# Optimizing a nanobody against a helix-turn-helix regulator

The most distinctive feature of this site was a leucine on a helix that also presented two acidic residues and a lysine, so that a binder had to serve a greasy patch and opposite charges side by side. The target was a helix-turn-helix transcriptional regulator from Pseudomonadota, a member of a broad class of DNA-binding proteins. The binder was a nanobody of 113 residues. The structures and binding changes described here are what a computational model predicted, not what anyone observed.

Target sequence: MTTCCEAKESTVAPAIDADELALLCKALAHPARVELLNYLSAFGACYFGSLTDVLPLAASTISQHVSVLKQAGLITGSANEQRVYYCVNAERLAQLKQMIANL

Starting nanobody: EVQLVESGGGVVQPGGSLRLSCVASRISSGLYIMAWYRQTPGNQRDWLATIFGDGRTYYADSVKGRFTVSRDNAKNTVYLQMNSLRPEDTALYYCRDLLTDYWGQGTLVTVSS

This is the structural model for those sequences.
Amino acid sequence: MTTCCEAKESTVAPAIDADELALLCKALAHPARVELLNYLSAFGACYFGSLTDVLPLAASTISQHVSVLKQAGLITGSANEQRVYYCVNAERLAQLKQMIANL
Amino acid sequence: EVQLVESGGGVVQPGGSLRLSCVASRISSGLYIMAWYRQTPGNQRDWLATIFGDGRTYYADSVKGRFTVSRDNAKNTVYLQMNSLRPEDTALYYCRDLLTDYWGQGTLVTVSS
Repeated sequence: MTTCCEAKESTVAPAIDADELALLCKALAHPARVELLNYLSAFGACYFGSLTDVLPLAASTISQHVSVLKQAGLITGSANEQRVYYCVNAERLAQLKQMIANL
Repeated sequence: EVQLVESGGGVVQPGGSLRLSCVASRISSGLYIMAWYRQTPGNQRDWLATIFGDGRTYYADSVKGRFTVSRDNAKNTVYLQMNSLRPEDTALYYCRDLLTDYWGQGTLVTVSS
């Protein structure tokens, strides 16, 4: 007696938003950006100061990496004359972790 | 392949408003993630805003509160509403598909009295 369609795992896992996951993975697809996100996450709060103290890169290169993380929503921050700060978007990072876990 | 066409640029006085459009020629069955950038001569393109298929948005601090991005999926169009324009907003404005990295050709915005 054979039941071909009673497959146990008949529950459908929630669909992964492939565009969302791809964007987040693309944003982290550089060692400098991984290190930057790691550094900011370890603070548990916003980092106030220049990131040239954190990475051995030119300011313009760091600015480009920061922009990539911001446009994907992984960090927030400002580097104007009055404020220089950077914060991890913890909710967004939690979304990424959850999507990876559901693969 | 994706083709992006921006429009709506022009000359406006300080304090004025403009609405830019970005029409996409192809949209996959999934969600497109689109962004707006601007560029002044001799500088790199600056990110301004991102909009996700579900309507979530992120903004650069320099434009938060003045610019609003929105989308009309039925028309395959993303909009940038620019209010309280300043001379420093003068730039060539581009839309970009963040997943494929395709760029539009740009639309010029000039803010001057």

Numbering is sequential along each chain. The leucine was target Leu23, with Asp19, Glu20 and Lys26 nearby. In the starting model, Ile33 (CDR1), Phe52 (CDR2), and Leu98 and Leu99 (CDR3) of the binder all packed against Leu23. Around them, binder Arg56 paired with Glu20 and Asp101 with Lys26. On a second target helix, Gln71 took hydrogen bonds from or gave them to the side chains of Tyr37 and Thr50, while Trp47 lay against Lys70 and Gln71.

1. The first candidate joined Tyr58His + Leu98Val, in CDR2 and CDR3. It was predicted to impair binding severely, and the starting design was kept. Tyr58 had packed on target Gly73, and Leu98 on Leu23, with a backbone hydrogen bond to Lys26. The model found no reliable placement for the variant, so its new contacts could not be read. The smaller valine may have filled the space by Leu23 less well.

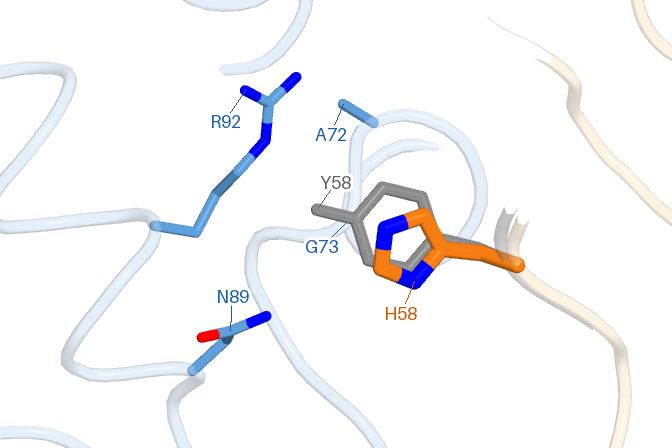
Close-up of Tyr58His, laid onto the earlier design's pose, with the old side chain in gray, the new one in orange and target residues Ala72, Gly73, Asn89 and Arg92 in blue. Only one of the repeated predictions is pictured each time, with dashes for its possible hydrogen bonds; a bond that most other predictions lack is treated as absent in the text.

2. Tyr32Asp + Leu99Arg came next. Predicted affinity was much lower, and the best design so far was unchanged. Tyr32 had only grazed Asp19, whereas Leu99 had packed on Asp19, Ala22 and Leu23 and held Lys26 through its backbone. No trustworthy pose emerged. Both swaps probably introduced repulsion, a negative charge near Asp19 and a positive one near Lys26.

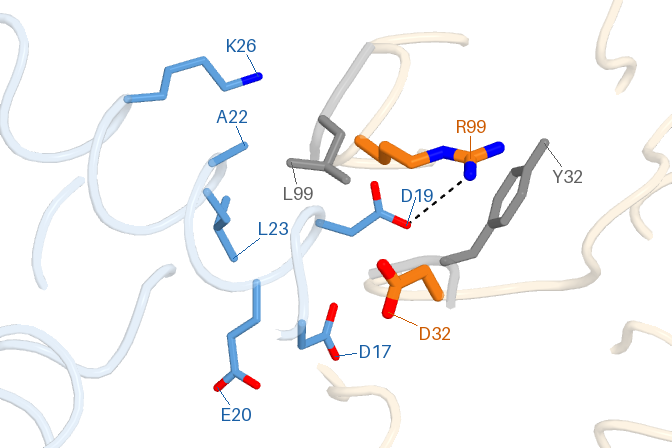
Close-up of Leu99Arg and Tyr32Asp, with target residues Asp17, Asp19, Glu20, Ala22, Leu23 and Lys26.

3. The third candidate carried Tyr58Ile + Leu99Gly. Predicted binding was greatly reduced, and the swaps were dropped. The pose was again unreliable. Glycine has no side chain with which to replace the packing of Leu99 on Ala22 and Leu23, a likely cause of the loss, though the part played by Ile58 stayed unresolved.

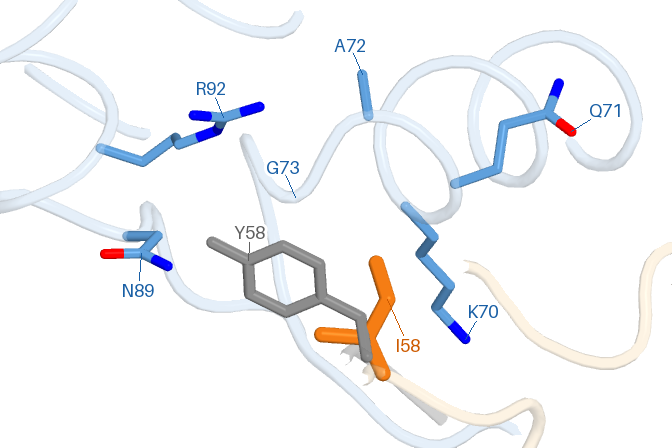
Close-up of Tyr58Ile, with target residues Lys70, Gln71, Ala72, Gly73, Asn89 and Arg92.

4. Ile33Phe + Leu99Arg was computed to be strongly unfavorable and was not carried forward. Ile33 had packed on Asp19 and Leu23, beside the contacts of Leu99. The model could not place the variant with confidence. Arginine probably suited the greasy surface of Leu23 poorly, but the pair did not show how much Phe33 contributed.

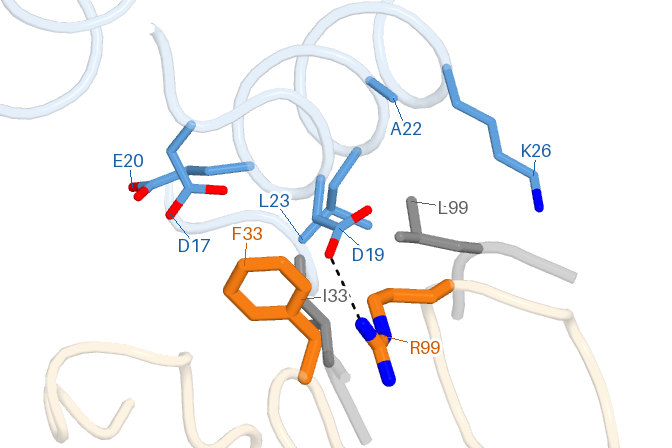
Close-up of Ile33Phe and Leu99Arg, with target residues Asp17, Asp19, Glu20, Ala22, Leu23 and Lys26.

5. Tyr58Leu was tried alone. It was predicted to improve binding and became the best design so far. The packing of Tyr58 on Gly73 gave way to looser, glancing contacts of Leu58 with Lys70, Gln71, Ala72 and Gly73. Those contacts looked no stronger than the old one, so they did not explain the gain.

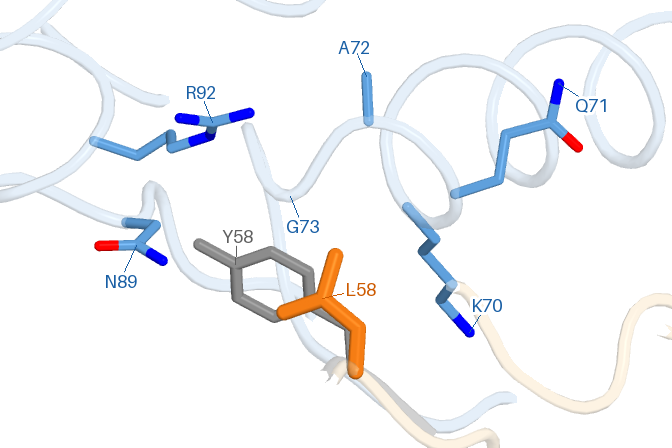
Close-up of Tyr58Leu, with target residues Lys70, Gln71, Ala72, Gly73, Asn89 and Arg92.

6. On that Leu58 background, Leu98Val + Leu99Ile changed two neighbors in CDR3. Predicted affinity decreased sharply, and the Leu58 design stayed in place. Both leucines had packed on Leu23 and made backbone hydrogen bonds to Lys26, but the variant had no dependable pose. Valine's smaller size may have weakened the packing; the pair alone could not say which swap mattered more.

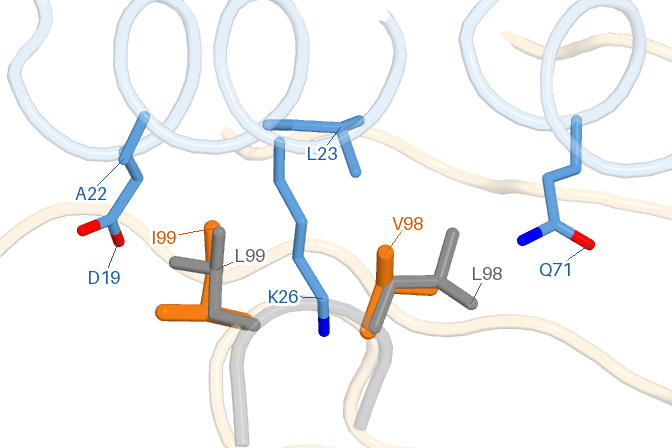
Close-up of Leu99Ile and Leu98Val, laid onto the earlier design's pose, with target residues Asp19, Ala22, Leu23, Lys26 and Gln71.

7. Leu98Val was then tested by itself. Predicted binding was far weaker, so Leu98 was retained. The swap alone was enough to leave the model without a confident placement. Valine is nonpolar too, so the likelier issue was its shorter reach toward Leu23.

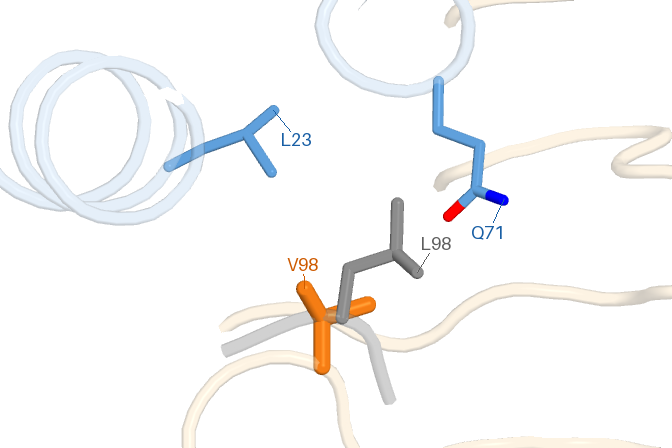
Close-up of Leu98Val, with target residues Leu23 and Gln71.

8. This candidate combined Tyr32Ser + Leu99Ile. Predicted affinity was higher, and both swaps were carried forward. Ser32 still only brushed Asp19. Ile99 kept its packing on Asp19 and Leu23 and its backbone hydrogen bond to Lys26, but lost contact with Ala22. Elsewhere, binder Asp61 gained a hydrogen bond to target Tyr85. Isoleucine probably served because it stayed greasy and similar in size, though the gain could not be assigned to either swap.

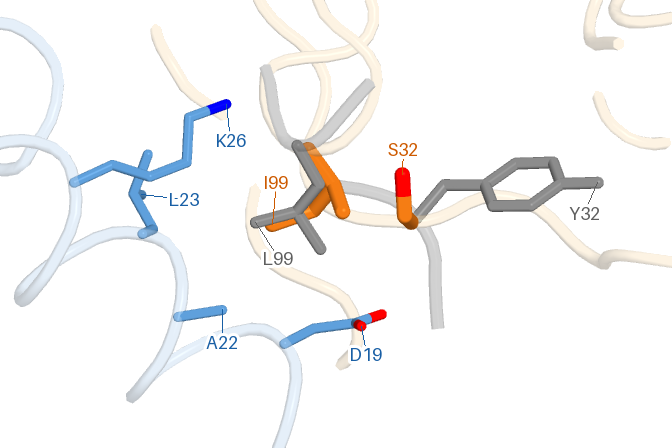
Close-up of Leu99Ile and Tyr32Ser, with target residues Asp19, Ala22, Leu23 and Lys26.

9. Thr50Ala + Phe52Tyr + Leu98Ala altered three contact positions together. The set was computed to be very unfavorable and was discarded. Thr50 had used its side chain to hydrogen-bond the backbone of Gln71, Phe52 had packed on Glu20, Leu23 and Arg92, and Leu98 on Leu23. The variant's pose was not reliable. Alanine cannot make a side-chain hydrogen bond, which may account for part of the loss.

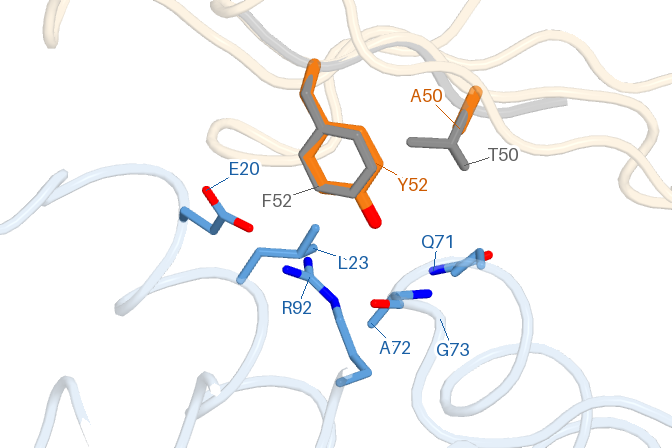
Close-up of Phe52Tyr and Thr50Ala, laid onto the earlier design's pose, with target residues Glu20, Leu23, Gln71, Ala72, Gly73 and Arg92.

10. Gly53Ser added a small polar side chain in CDR2. Predicted binding was essentially unchanged, and Gly53 was kept. Neither residue held a steady contact with the target, which fits the flat result.

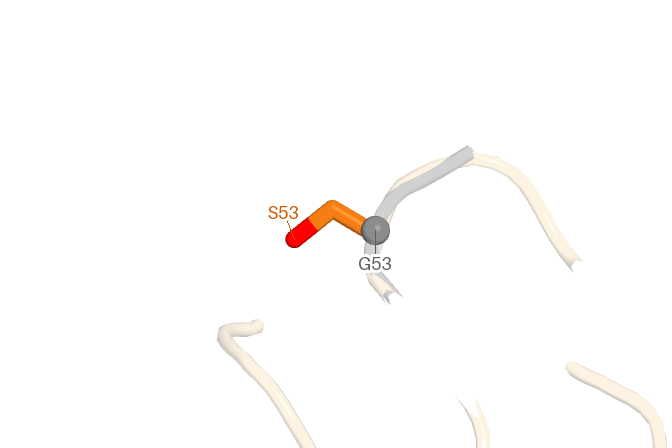
Close-up of Gly53Ser, where no target residue lies close enough to be drawn.

11. Leu98Val returned, now beside Ser32 and Ile99. It was again predicted to impair binding severely, and Leu98 remained. This time the pose was readable: Val98 kept the backbone hydrogen bond to Lys26 but lost its packing on Leu23. Ile99 gained contact with Ala22, the bond from Asp61 to Tyr85 disappeared, and binder Arg96 moved close to Lys26, which carries the same charge. The lost greasy contact was a probable cause.

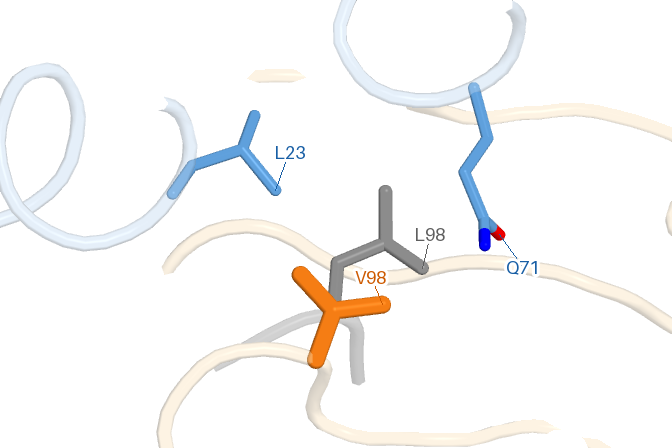
Close-up of Leu98Val in the later design, with target residues Leu23 and Gln71.

12. Ile33Phe was examined alone. Predicted affinity fell steeply, and Ile33 stayed. Phe33 still packed on Asp19, Glu20 and Leu23, and Ser32 even gained packing and a hydrogen bond at Asp19. However, binder Asp54 came close to Glu20, and repulsion between these two negative charges may have contributed. The contacts did not otherwise explain so large a drop.

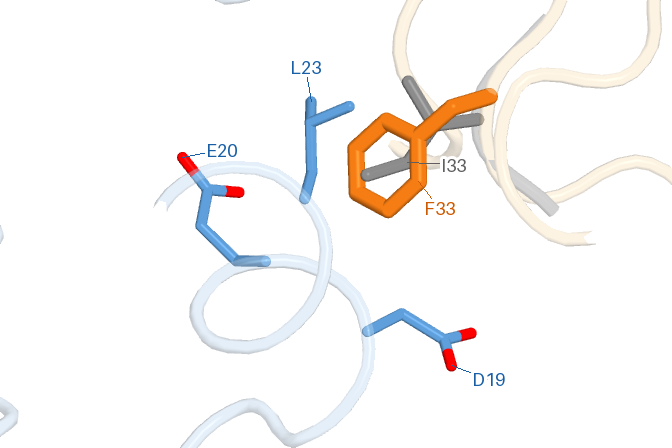
Close-up of Ile33Phe, with target residues Asp19, Glu20 and Leu23.

13. Leu58Pro replaced the leucine adopted earlier. Predicted binding was much reduced, and Leu58 was restored. Leu58 had packed on Gly73; Pro58 held no steady contact. Phe52 gained packing on Ala72 and Asp61 a hydrogen bond to Ser78, but Asp54 again neared Glu20. Proline's rigid ring probably could not replace leucine's flexible, greasy side chain.

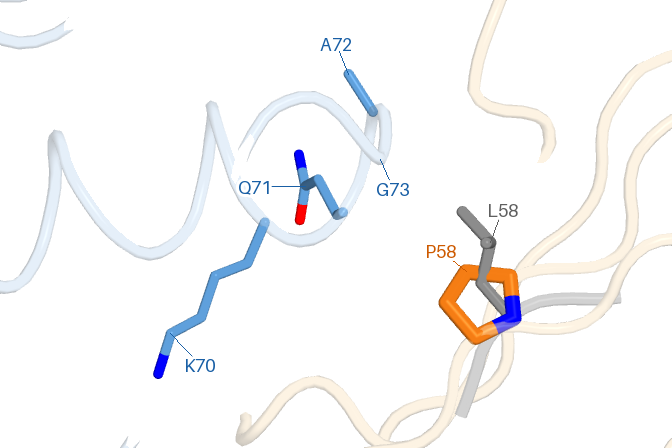
Close-up of Leu58Pro, with target residues Lys70, Gln71, Ala72 and Gly73.

14. Phe52Asp + Arg96His was predicted to be far poorer at binding, and neither swap was kept. Phe52 had packed on Glu20, Leu23 and Arg92, while Arg96 had merely skimmed Gln71. The variant could not be placed with confidence. A negative charge at position 52 would probably be repelled by Glu20, although His96 was not tested separately.

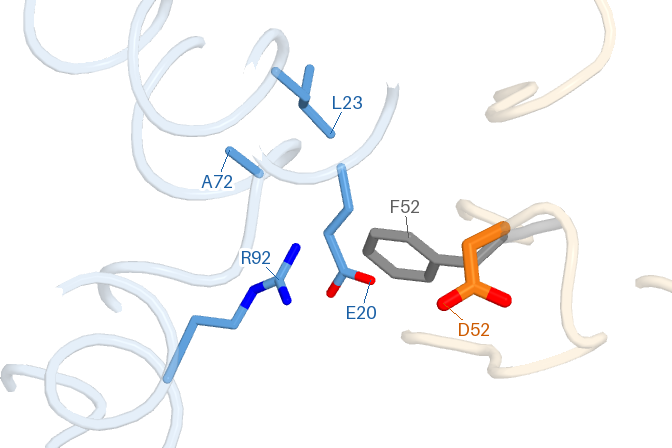
Close-up of Phe52Asp, laid onto the earlier design's pose, with target residues Glu20, Leu23, Ala72 and Arg92.

15. Ile33Leu + Thr50Ile kept both positions greasy or made them so. It was computed to be highly unfavorable and was set aside. The pose was uncertain. Ile50 lacks the polar group that Thr50 used to bond the backbone of Gln71, a plausible weakness; the effect of Leu33 could not be separated.

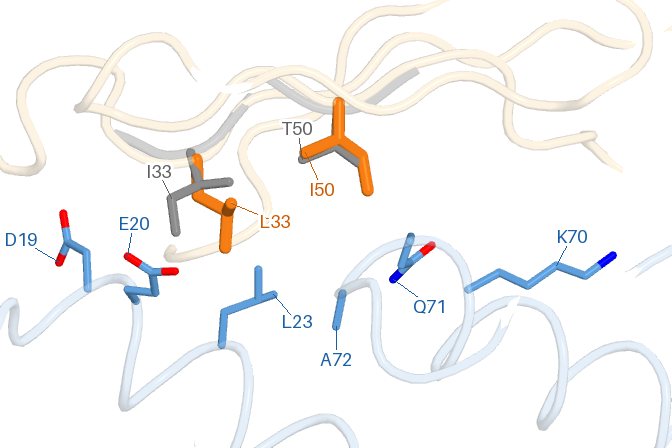
Close-up of Ile33Leu and Thr50Ile, laid onto the earlier design's pose, with target residues Asp19, Glu20, Leu23, Lys70, Gln71 and Ala72.

16. Ile33Phe + Asp101Glu gave a large decrease in predicted affinity, and the best design so far held. Asp101 had formed a salt bridge with Lys26. Glutamate keeps the charge on a longer side chain, but no reliable pose showed whether the bridge survived. Since Phe33 alone had already been predicted to be harmful, the result said little about Glu101.

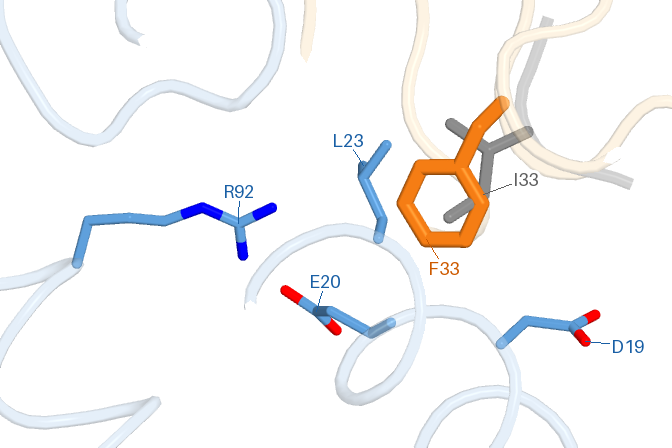
Close-up of Ile33Phe, with target residues Asp19, Glu20, Leu23 and Arg92.

17. Phe52Met + Arg96Ile + Leu98Val was predicted to improve binding, and all three swaps were adopted. Met52 kept only the packing on Glu20, and Ile96 still just touched Gln71. Val98 shifted its packing from Leu23 to Gln71 and lost its backbone hydrogen bond to Lys26. In return, Tyr37 packed on Gln71, Gln44 on Ser60 and Thr50 on Leu23. Ile33 no longer packed on Glu20, Asp61 lost Tyr85, and Arg56 moved away from the like charge of Arg92. Removing the positive charge of Arg96 may have eased repulsion near Lys26, but the three effects were not separated.

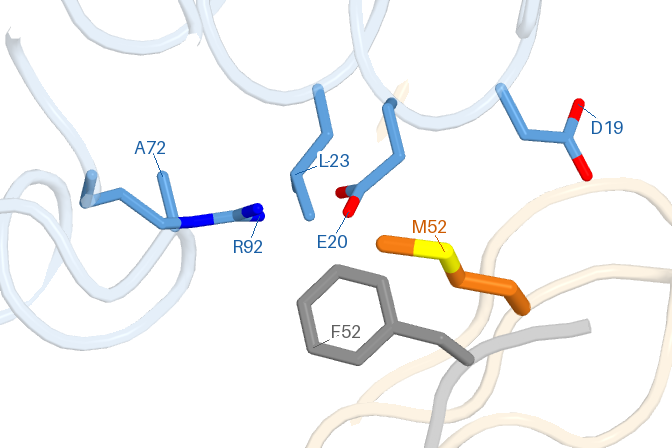
Close-up of Phe52Met, with target residues Asp19, Glu20, Leu23, Ala72 and Arg92.

This last candidate was the best overall, with predicted binding far better than that of the starting design. It carried Tyr32Ser + Phe52Met + Tyr58Leu + Arg96Ile + Leu98Val + Leu99Ile.

Final nanobody: EVQLVESGGGVVQPGGSLRLSCVASRISSGLSIMAWYRQTPGNQRDWLATIMGDGRTLYADSVKGRFTVSRDNAKNTVYLQMNSLRPEDTALYYCIDVITDYWGQGTLVTVSS

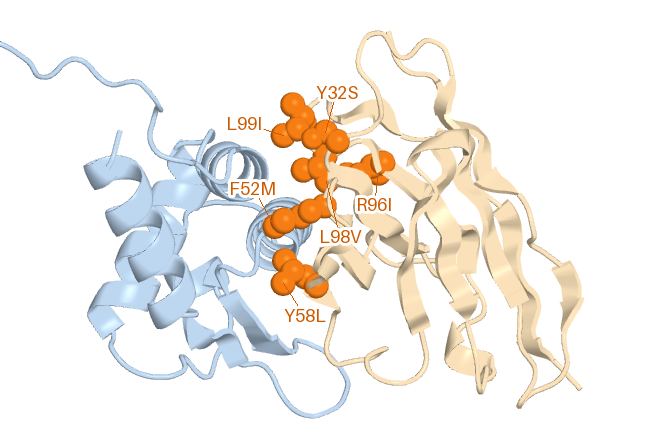
The whole final complex, with the target in pale blue, the binder in pale orange and the side chains that differ from the start as orange spheres.

## What this target wants from a binder

The predictions favor a compact greasy contact at Leu23, framed by matched charges and by polar contacts to Gln71. Position 33 favors isoleucine: phenylalanine alone was predicted to be costly, and leucine appeared only in a losing pair. Position 99 accepted leucine or isoleucine, while arginine and glycine appeared only in losing combinations. At position 58, leucine was favored over tyrosine and proline.

Position 98 depends on its surroundings. Valine alone was predicted to be harmful in two backgrounds, yet it belonged to the final winning set with Met52 and Ile96. Met52 is likewise supported only within that set, and aspartate or tyrosine there only ever appeared in losing combinations.

Threonine at 50 is worth keeping for its side-chain bond to the backbone of Gln71, though its replacements were never tested alone. Tyr37 and Trp47 also engage Gln71, and Gln44 reaches Ser60, Ser63 and Gln64. Among the charges, Arg56 suits Asp17 and Glu20, and Asp101 suits Lys26. The predictions favor avoiding negative charge near Glu20, positive charge near Lys26, and changes to several core contacts at once, which hide the reason for a loss.